# Reading a Carrier Domain Surface: Which Side Chains Suit It?

How does a small helical protein hold a surface that is oily in the middle and charged around the rim? Greasy side chains must fill the centre, while charged neighbours need partners of opposite sign. The target here is a carrier domain-containing protein from Rhodospirillales. Carrier domains ferry chemical intermediates on a flexible arm attached to a conserved serine. The binder is a minibinder that meets the target with its first and fourth helices.

Everything below, shapes and outcomes alike, is computed rather than measured, and may be mistaken.

Target sequence: MSVPPAPRDLIATALECDPDSLSDESGLGSHPQWDSMGHMAVMLALEAHYGVAISDATIRAYASFPSIRELYASLAPPGPVADGG

Starting binder sequence: SSKKLREHVRYVEFVLMIADPILDVLKDAPEEIRERVEKYQDEILKAVENKDKKGAQKSAAELRKLLEENFDSKKLMILIEALEKLIANN

Co-folded model of the target and the binder:
């Protein structure tokens, strides 16, 4: 079982930006590197690492840092993760 | 139904969203190459509007080959790969 990269690292790699430049306000159109081209790079990374198909629906749904964090949280297997108890 | 029409309109809108960045990356490319890219993009858009998936896939593959033969650009490869996946998944 591989560990997918966390959203901050995934997005920063895709946008080729500093991870520290990402905030809860970051998203398509509200971050300098997160333009249309950048968003396509993010979508390819979401497909590769989180298994999200690239479609009109997913391109729209996952256009912000908080929305991608929610996606990541929803992908975690519920079974062996009892450490947060 | 109106739901299918709205989904189709969104699909066309996202195809256009990818096309604009390709043209922007190519603003310094030779005019002959830009014109050939624009021709393939027009073919893709018409195929998508007409729900011709095979036609869209064929023209996208031809565009990818043209870009690969003429440019060493990670940005262009990201955009064309995203476009091909969008077409395949719709």
């Amino acid at each position: 079982m591989s560990v997918p990269p966390a959203p901050r690292d995934l997005i920063a790699t895709a946008l080729e930006c500093d991870p520290d430049s990402l905030s809860d306000e970051s998203g398509l159109g509200s971050h300098p590197q997160w333009d249309s081209m950048g968003h396509m790079a993010v979508m390819l990374a979401l497909e590769a690492h989180y298994g999200v198909a690239i479609s009109d629906a997913t391109i729209r749904a996952y256009a912000s840092f908080p929305s991608i964090r929610e996606l990541y949280a929803s992908l975690a297997p519920p079974g062996p993760v009892a450490d947060g108890g | 139904s109106s739901k299918k029409l709205r989904e189709h309109v969104r699909y066309v809108e996202f195809v256009l969203m990818i096309a604009d960045p390709i043209l922007d990356v190519l603003k310094d490319a030779p005019e002959e190459i830009r014109e050939r890219v624009e021709k393939y993009q027009d073919e893709i858009l018409k195929a998508v509007e007409n729900k011709d998936k095979k036609g869209a896939q064929k023209s996208a593959a031809e565009l990818r080959k043209l870009l690969e033969e003429n440019f060493d650009s990670k940005k262009l490869m990201i955009l064309i790969e995203a476009l091909e996946k969008l077409i395949a998944n719709n």

On the target, M37, M40, A41 and L44 form the oily centre, with I54 and I59 further along. The charged residues are E16, E47, D56 and R60. Each variant below is compared with the baseline, the best design so far.

## The D56 and R60 corner

Q: Position 14 lies on the binder's first helix, where F14 packs against the target's D56, I59 and R60. If F to D at position 14 were made, would binding to the target suffer?

A: No, predicted binding improves, and D14 joins the baseline. D14 forms a salt bridge with R60, although it also sits near the like-charged D56. The backbone of the binder's R10 gains a hydrogen bond to R60. Pairing a negative charge with R60 probably outweighs the lost aromatic packing.

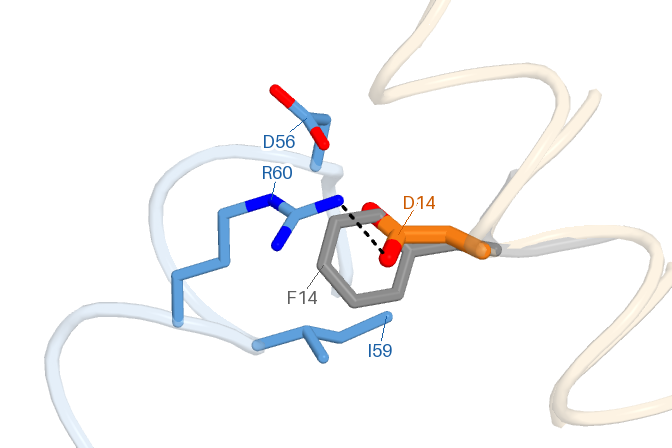
Close-up of F to D at position 14, with the old side chain in gray, the new one in orange and the target's D56, I59 and R60 in blue. Only one of the repeated predictions is pictured each time, with dashes for its possible hydrogen bonds; the text goes by what most predictions agree on, which may be fewer bonds.

Q: Two replacements come together: E to D at position 13 and L to P at position 86. E13, on the first helix, has a salt bridge with the target's R60; L86, on the fourth, packs on S55 and I59. Does the pair make this binder a better binder?

A: No, a much worse one by prediction, so the baseline stays. The model finds no dependable placement for the variant. Proline fits poorly within a helix, which may contribute, but the two replacements cannot be judged separately.

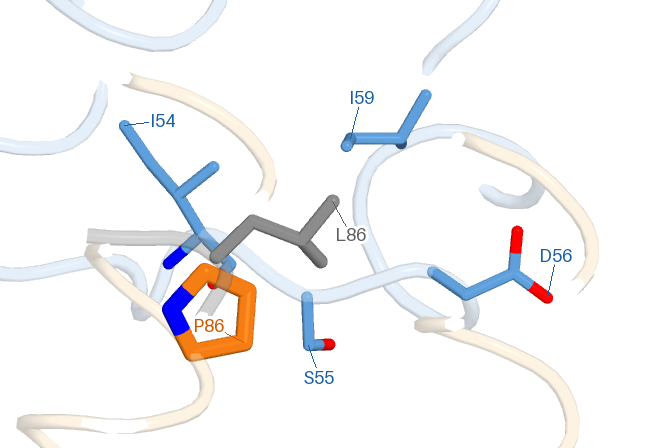
Close-up of L to P at position 86, near the target's I54, S55, D56 and I59.

## From E47 across to R60

Q: K85, on the fourth helix, packs on the target's L44, E47 and I54 and forms a salt bridge with E47. Is K to G at position 85 deleterious to binding of the target?

A: Yes, strongly deleterious in the prediction, and the baseline is unchanged. No reliable bound arrangement emerges. Glycine has no side chain, so it can supply neither the lysine's charge nor its packing, a likely reason for the loss.

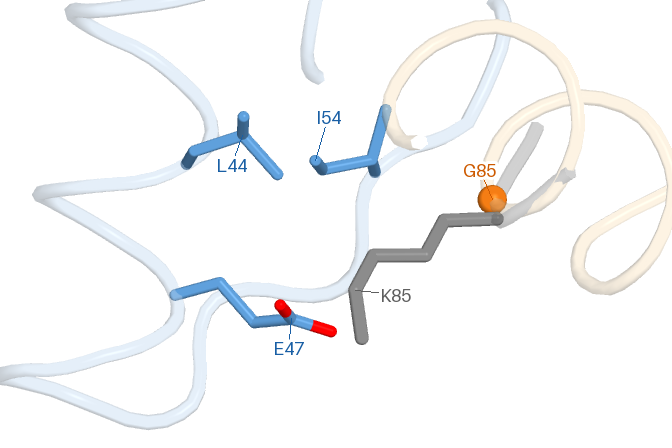
Close-up of K to G at position 85, laid onto the earlier design's pose, with the target's L44, E47 and I54.

Q: D14 now pairs with the target's R60 while sitting near D56. Classify the D to W at position 14 variant as affinity-enhancing, affinity-reducing, or neutral toward the target.

A: Affinity-reducing, by a plain margin in the prediction; D14 is kept. W14 packs on L28, D56, I59 and R60, but the salt bridge goes, and so does the hydrogen bond from R10's backbone to R60. The broad aromatic surface seems not to repay the lost charge pairing.

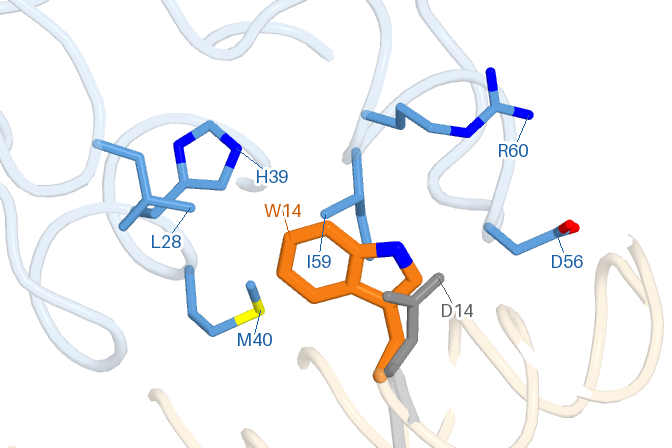
Close-up of D to W at position 14, with the target's L28, H39, M40, D56, I59 and R60.

Q: A19 lies further along the first helix and has no steady contact with the target. If A to R at position 19 were made, would binding to the target suffer?

A: No, binding is predicted to improve, and R19 enters the baseline. R19 itself makes no steady contact either. Elsewhere, D14 now packs on I59 and is no longer listed close to D56, while the binder's N90 gains a hydrogen bond to D56. How a change at position 19 would bring this about is not clear from the contacts.

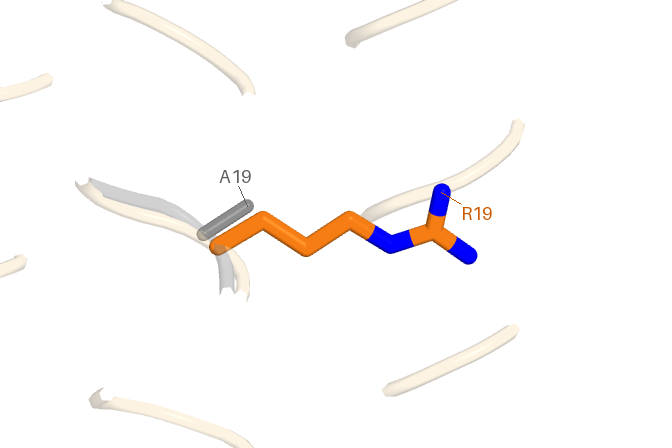
Close-up of A to R at position 19, where no target residue is close enough to be drawn.

## The I54 edge and the D56 corner

Q: N89, near the end of the fourth helix, packs on the target's I54, and its side chain hydrogen-bonds to that residue's backbone. Does N to R at position 89 make this binder a better binder?

A: No, a far worse one is expected, and N89 remains. The variant has no trustworthy bound pose. Arginine is longer and charged, so it probably cannot take over the compact asparagine's role.

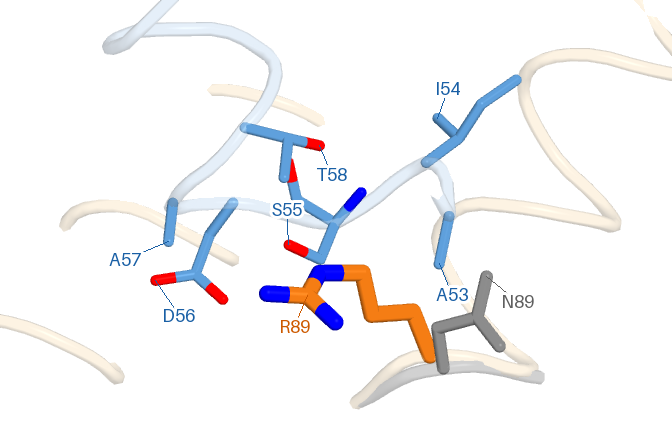
Close-up of N to R at position 89, laid onto the earlier design's pose, with the target's A53, I54, S55, D56, A57 and T58.

Q: Two first-helix replacements are made together: E to R at position 7 and R to A at position 10. E7 only grazes the target's D56. R10 packs on R60 with like charges close together, and its backbone hydrogen-bonds to R60. Is the pair deleterious to binding of the target?

A: No; it is predicted to be advantageous, and both replacements join the baseline. R7 forms a salt bridge with D56, while A10 keeps the packing and the backbone hydrogen bond to R60. Better matched charges are a plausible reason, though the share of each replacement is unknown.

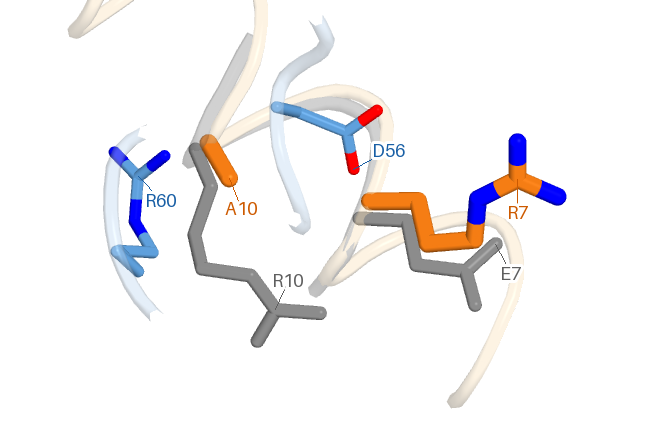
Close-up of R to A at position 10 and E to R at position 7, with the target's D56 and R60.

## The M37, M40 and L44 face

Q: Four replacements arrive together: V to I at position 9, P to A at position 21, K to R at position 51 and E to T at position 81. P21 packs on the target's S36 and M37, and E81 packs on L44; V9 and K51 have no steady target contact. Classify this variant as affinity-enhancing, affinity-reducing, or neutral toward the target.

A: Affinity-enhancing, according to the prediction, and all four are carried forward. T81 still packs on L44, A21 loses the proline's contacts, and I9 and R51 touch nothing steadily. The contacts do not explain the gain, and no single replacement can claim it.

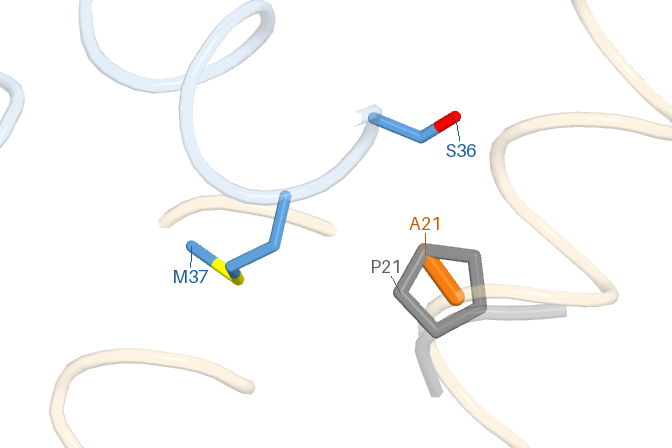
Close-up of P to A at position 21, with the target's S36 and M37.

Q: L79, on the fourth helix, packs on the target's M37 and M40. If L to E at position 79 were made, would binding to the target suffer?

A: Yes, predicted binding suffers badly, and L79 stays in the baseline. The model cannot place the variant with confidence. Putting a negative charge against two oily methionines is the likely fault.

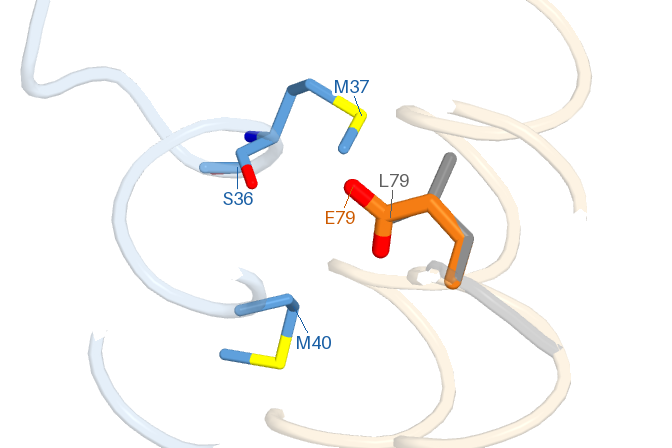
Close-up of L to E at position 79, laid onto the earlier design's pose, with the target's S36, M37 and M40.

Q: I78, beside it, packs on the target's M37, M40, A41 and L44. Does I to A at position 78 make this binder a better binder?

A: No, a much worse one in the prediction, so I78 is retained. A78 makes only slight contact with L44 and E47. Alanine is probably too small to fill the space that isoleucine occupies.

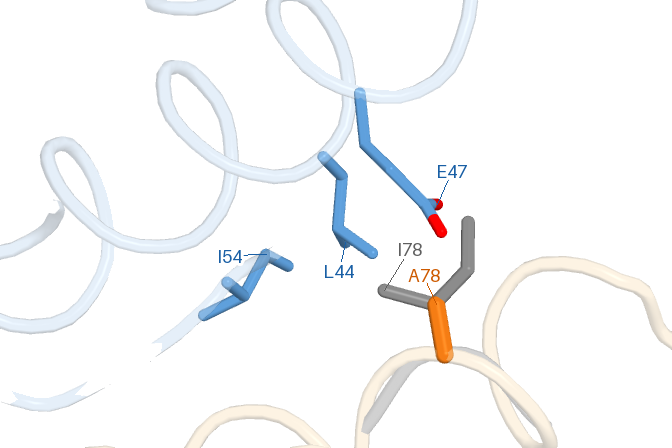
Close-up of I to A at position 78, with the old binder laid onto the new pose and the target's L44, E47 and I54.

## The E16 and M37 edge

Q: K74, near the start of the fourth helix, forms a salt bridge with the target's E16. Is K to Q at position 74 deleterious to binding of the target?

A: No, it is neutral by prediction, and the baseline keeps K74. Q74 has no steady contact with the target. The salt bridge to E16 therefore appears to add little to the modelled affinity.

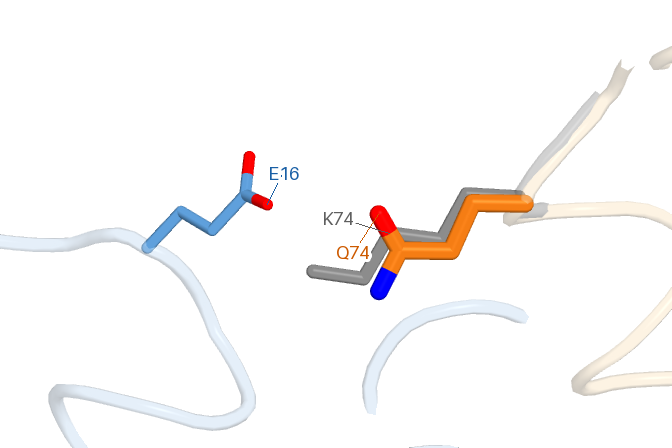
Close-up of K to Q at position 74, with the target's E16.

Q: K75 packs on the target's M37. Classify the K to Y at position 75 variant as affinity-enhancing, affinity-reducing, or neutral toward the target.

A: Neutral, as far as the prediction can tell, and K75 stays. Y75 still packs on M37 and adds a hydrogen bond to E16. That extra bond seems to bring no clear benefit, in keeping with a spot that tolerates either side chain.

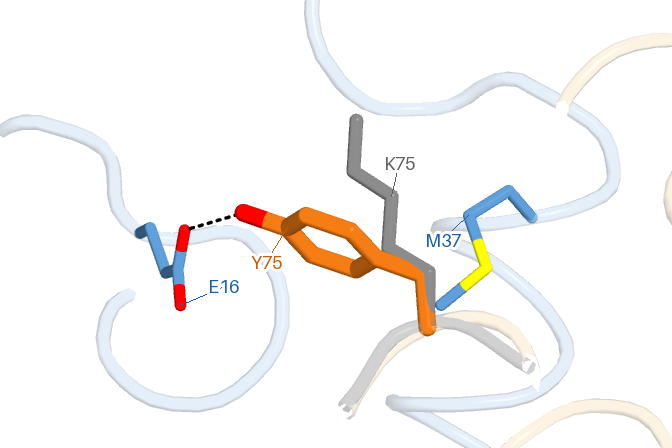
Close-up of K to Y at position 75, with the target's E16 and M37.

## Across the whole surface

Q: Two replacements are combined: D to Q at position 14 and K to I at position 85. D14 packs on the target's I59 and forms a salt bridge with R60; K85 packs on L44, E47 and I54 and pairs with E47. If both were made, would binding to the target suffer?

A: Yes, heavily, the prediction says, and the baseline stands. No bound pose can be relied on. Both new side chains are uncharged, so neither salt bridge can form, which may be why; the two effects remain entangled.

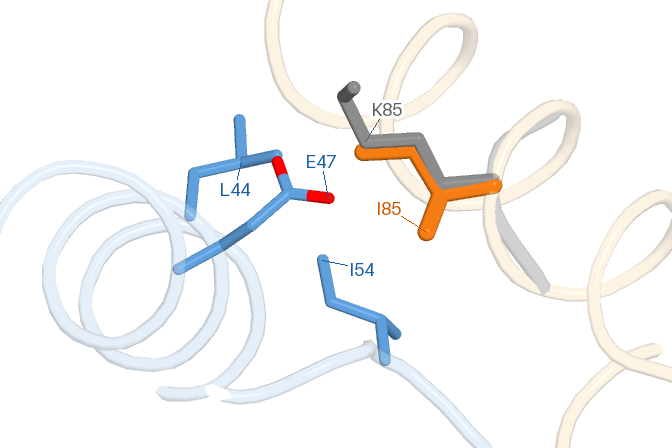
Close-up of K to I at position 85, laid onto the earlier design's pose, with the target's L44, E47 and I54.

Q: Four replacements are made at once: R to T at position 7, I to V at position 78, K to E at position 85 and L to K at position 86. On the target, R7 pairs with D56, I78 packs on M37, M40, A41 and L44, K85 packs on L44, E47 and I54 and pairs with E47, and L86 packs on S55. Does this make the binder a better binder?

A: No, a far worse one is predicted, and nothing is carried forward. The modelled complex has no settled arrangement. E85 would set a negative charge near E47, a likely problem, but the blame cannot be divided among the replacements.

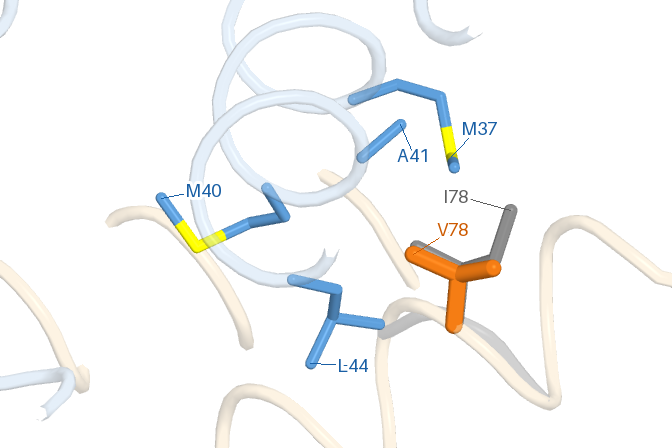
Close-up of I to V at position 78, laid onto the earlier design's pose, with the target's M37, M40, A41 and L44.

Q: V25, on the first helix, has no steady contact with the target. Is V to L at position 25 deleterious to binding of the target?

A: No, its predicted effect is neutral, and V25 remains. L25 just reaches M37. So faint a touch would be expected to change little.

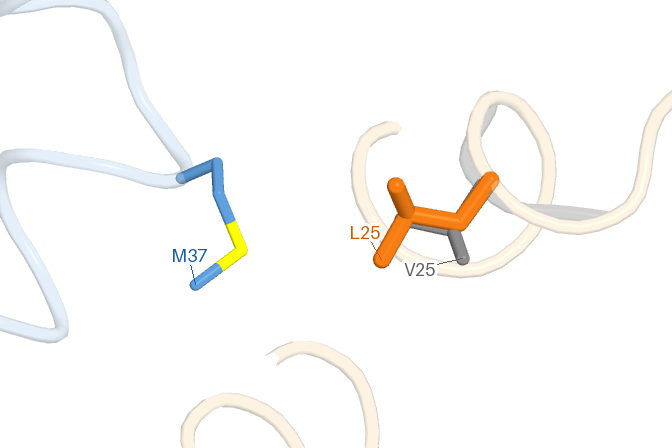
Close-up of V to L at position 25, with the target's M37.

Q: Two replacements come together: D to W at position 14 and L to M at position 86. D14 packs on the target's I59 and pairs with R60; L86 packs on S55. Classify the variant as affinity-enhancing, affinity-reducing, or neutral toward the target.

A: Affinity-reducing, and by a large margin in the prediction; the baseline is unchanged. W14 packs on L28, H39, D56, I59 and R60 and hydrogen-bonds to D56's backbone. M86 packs on S55, D56 and I59, and the binder's Y11 packs on D56. Yet R60 loses its salt bridges with D14 and E13 and its hydrogen bond from A10's backbone. Those losses may outweigh the added packing, though the part played by M86 is unclear.

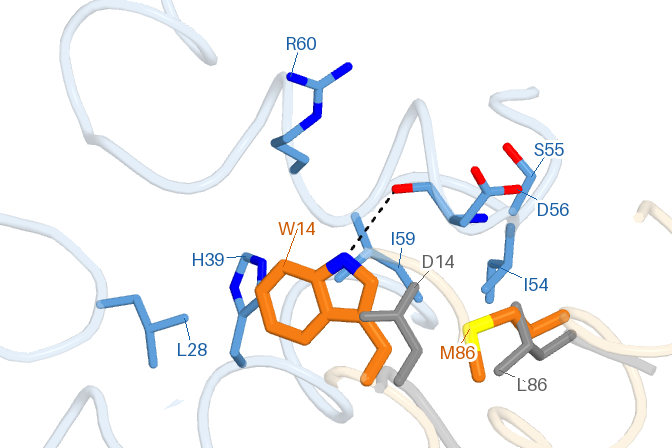
Close-up of D to W at position 14 and L to M at position 86, with the target's L28, H39, I54, S55, D56, I59 and R60.

## The finished interface

The best design overall is the variant that brought in I9, A21, R51 and T81, on top of D14, R19, R7 and A10. It is predicted to bind far better than the starting binder.

Final binder sequence: SSKKLRRHIAYVEDVLMIRDAILDVLKDAPEEIRERVEKYQDEILKAVENRDKKGAQKSAAELRKLLEENFDSKKLMILITALEKLIANN

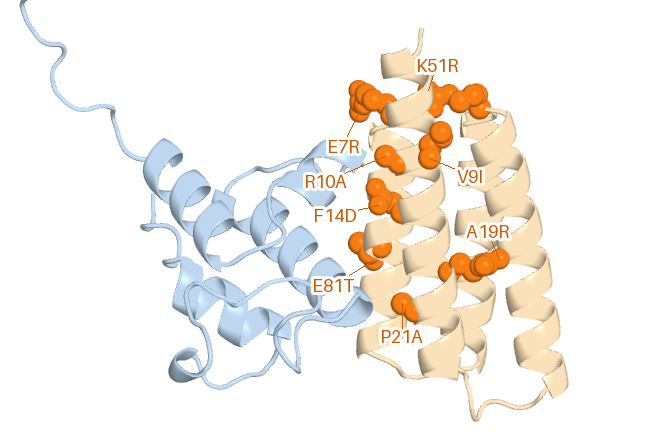
The whole final complex, with the target in pale blue, the binder in pale orange and the side chains that differ from the start as orange spheres.

## What this target wants from a binder

The predictions favor an oily fourth helix against the target's centre. Position 78 needs a bulky greasy side chain for M37, M40, A41 and L44, since alanine falls far short. Position 79 needs an oily one for M37 and M40, and a negative charge there is to be avoided. Leucine at position 86 is the safest choice, but its alternatives were only tried alongside other replacements.

Around the rim, charge should match charge. Aspartate at position 14 suits R60 better than phenylalanine or tryptophan does, even when the aromatic ring touches more of the target. E13 also pairs with R60, and arginine at position 7 with alanine at position 10 works well as a pair. Lysine at position 85 serves both L44 and E47, and glycine there is costly. Asparagine at position 89 suits the backbone of I54, where arginine does not.

Positions 74, 75 and 25 look more forgiving of the replacements tried. The gains involving positions 9, 19, 21, 51 and 81 are harder to turn into rules, because the contacts do not account for them.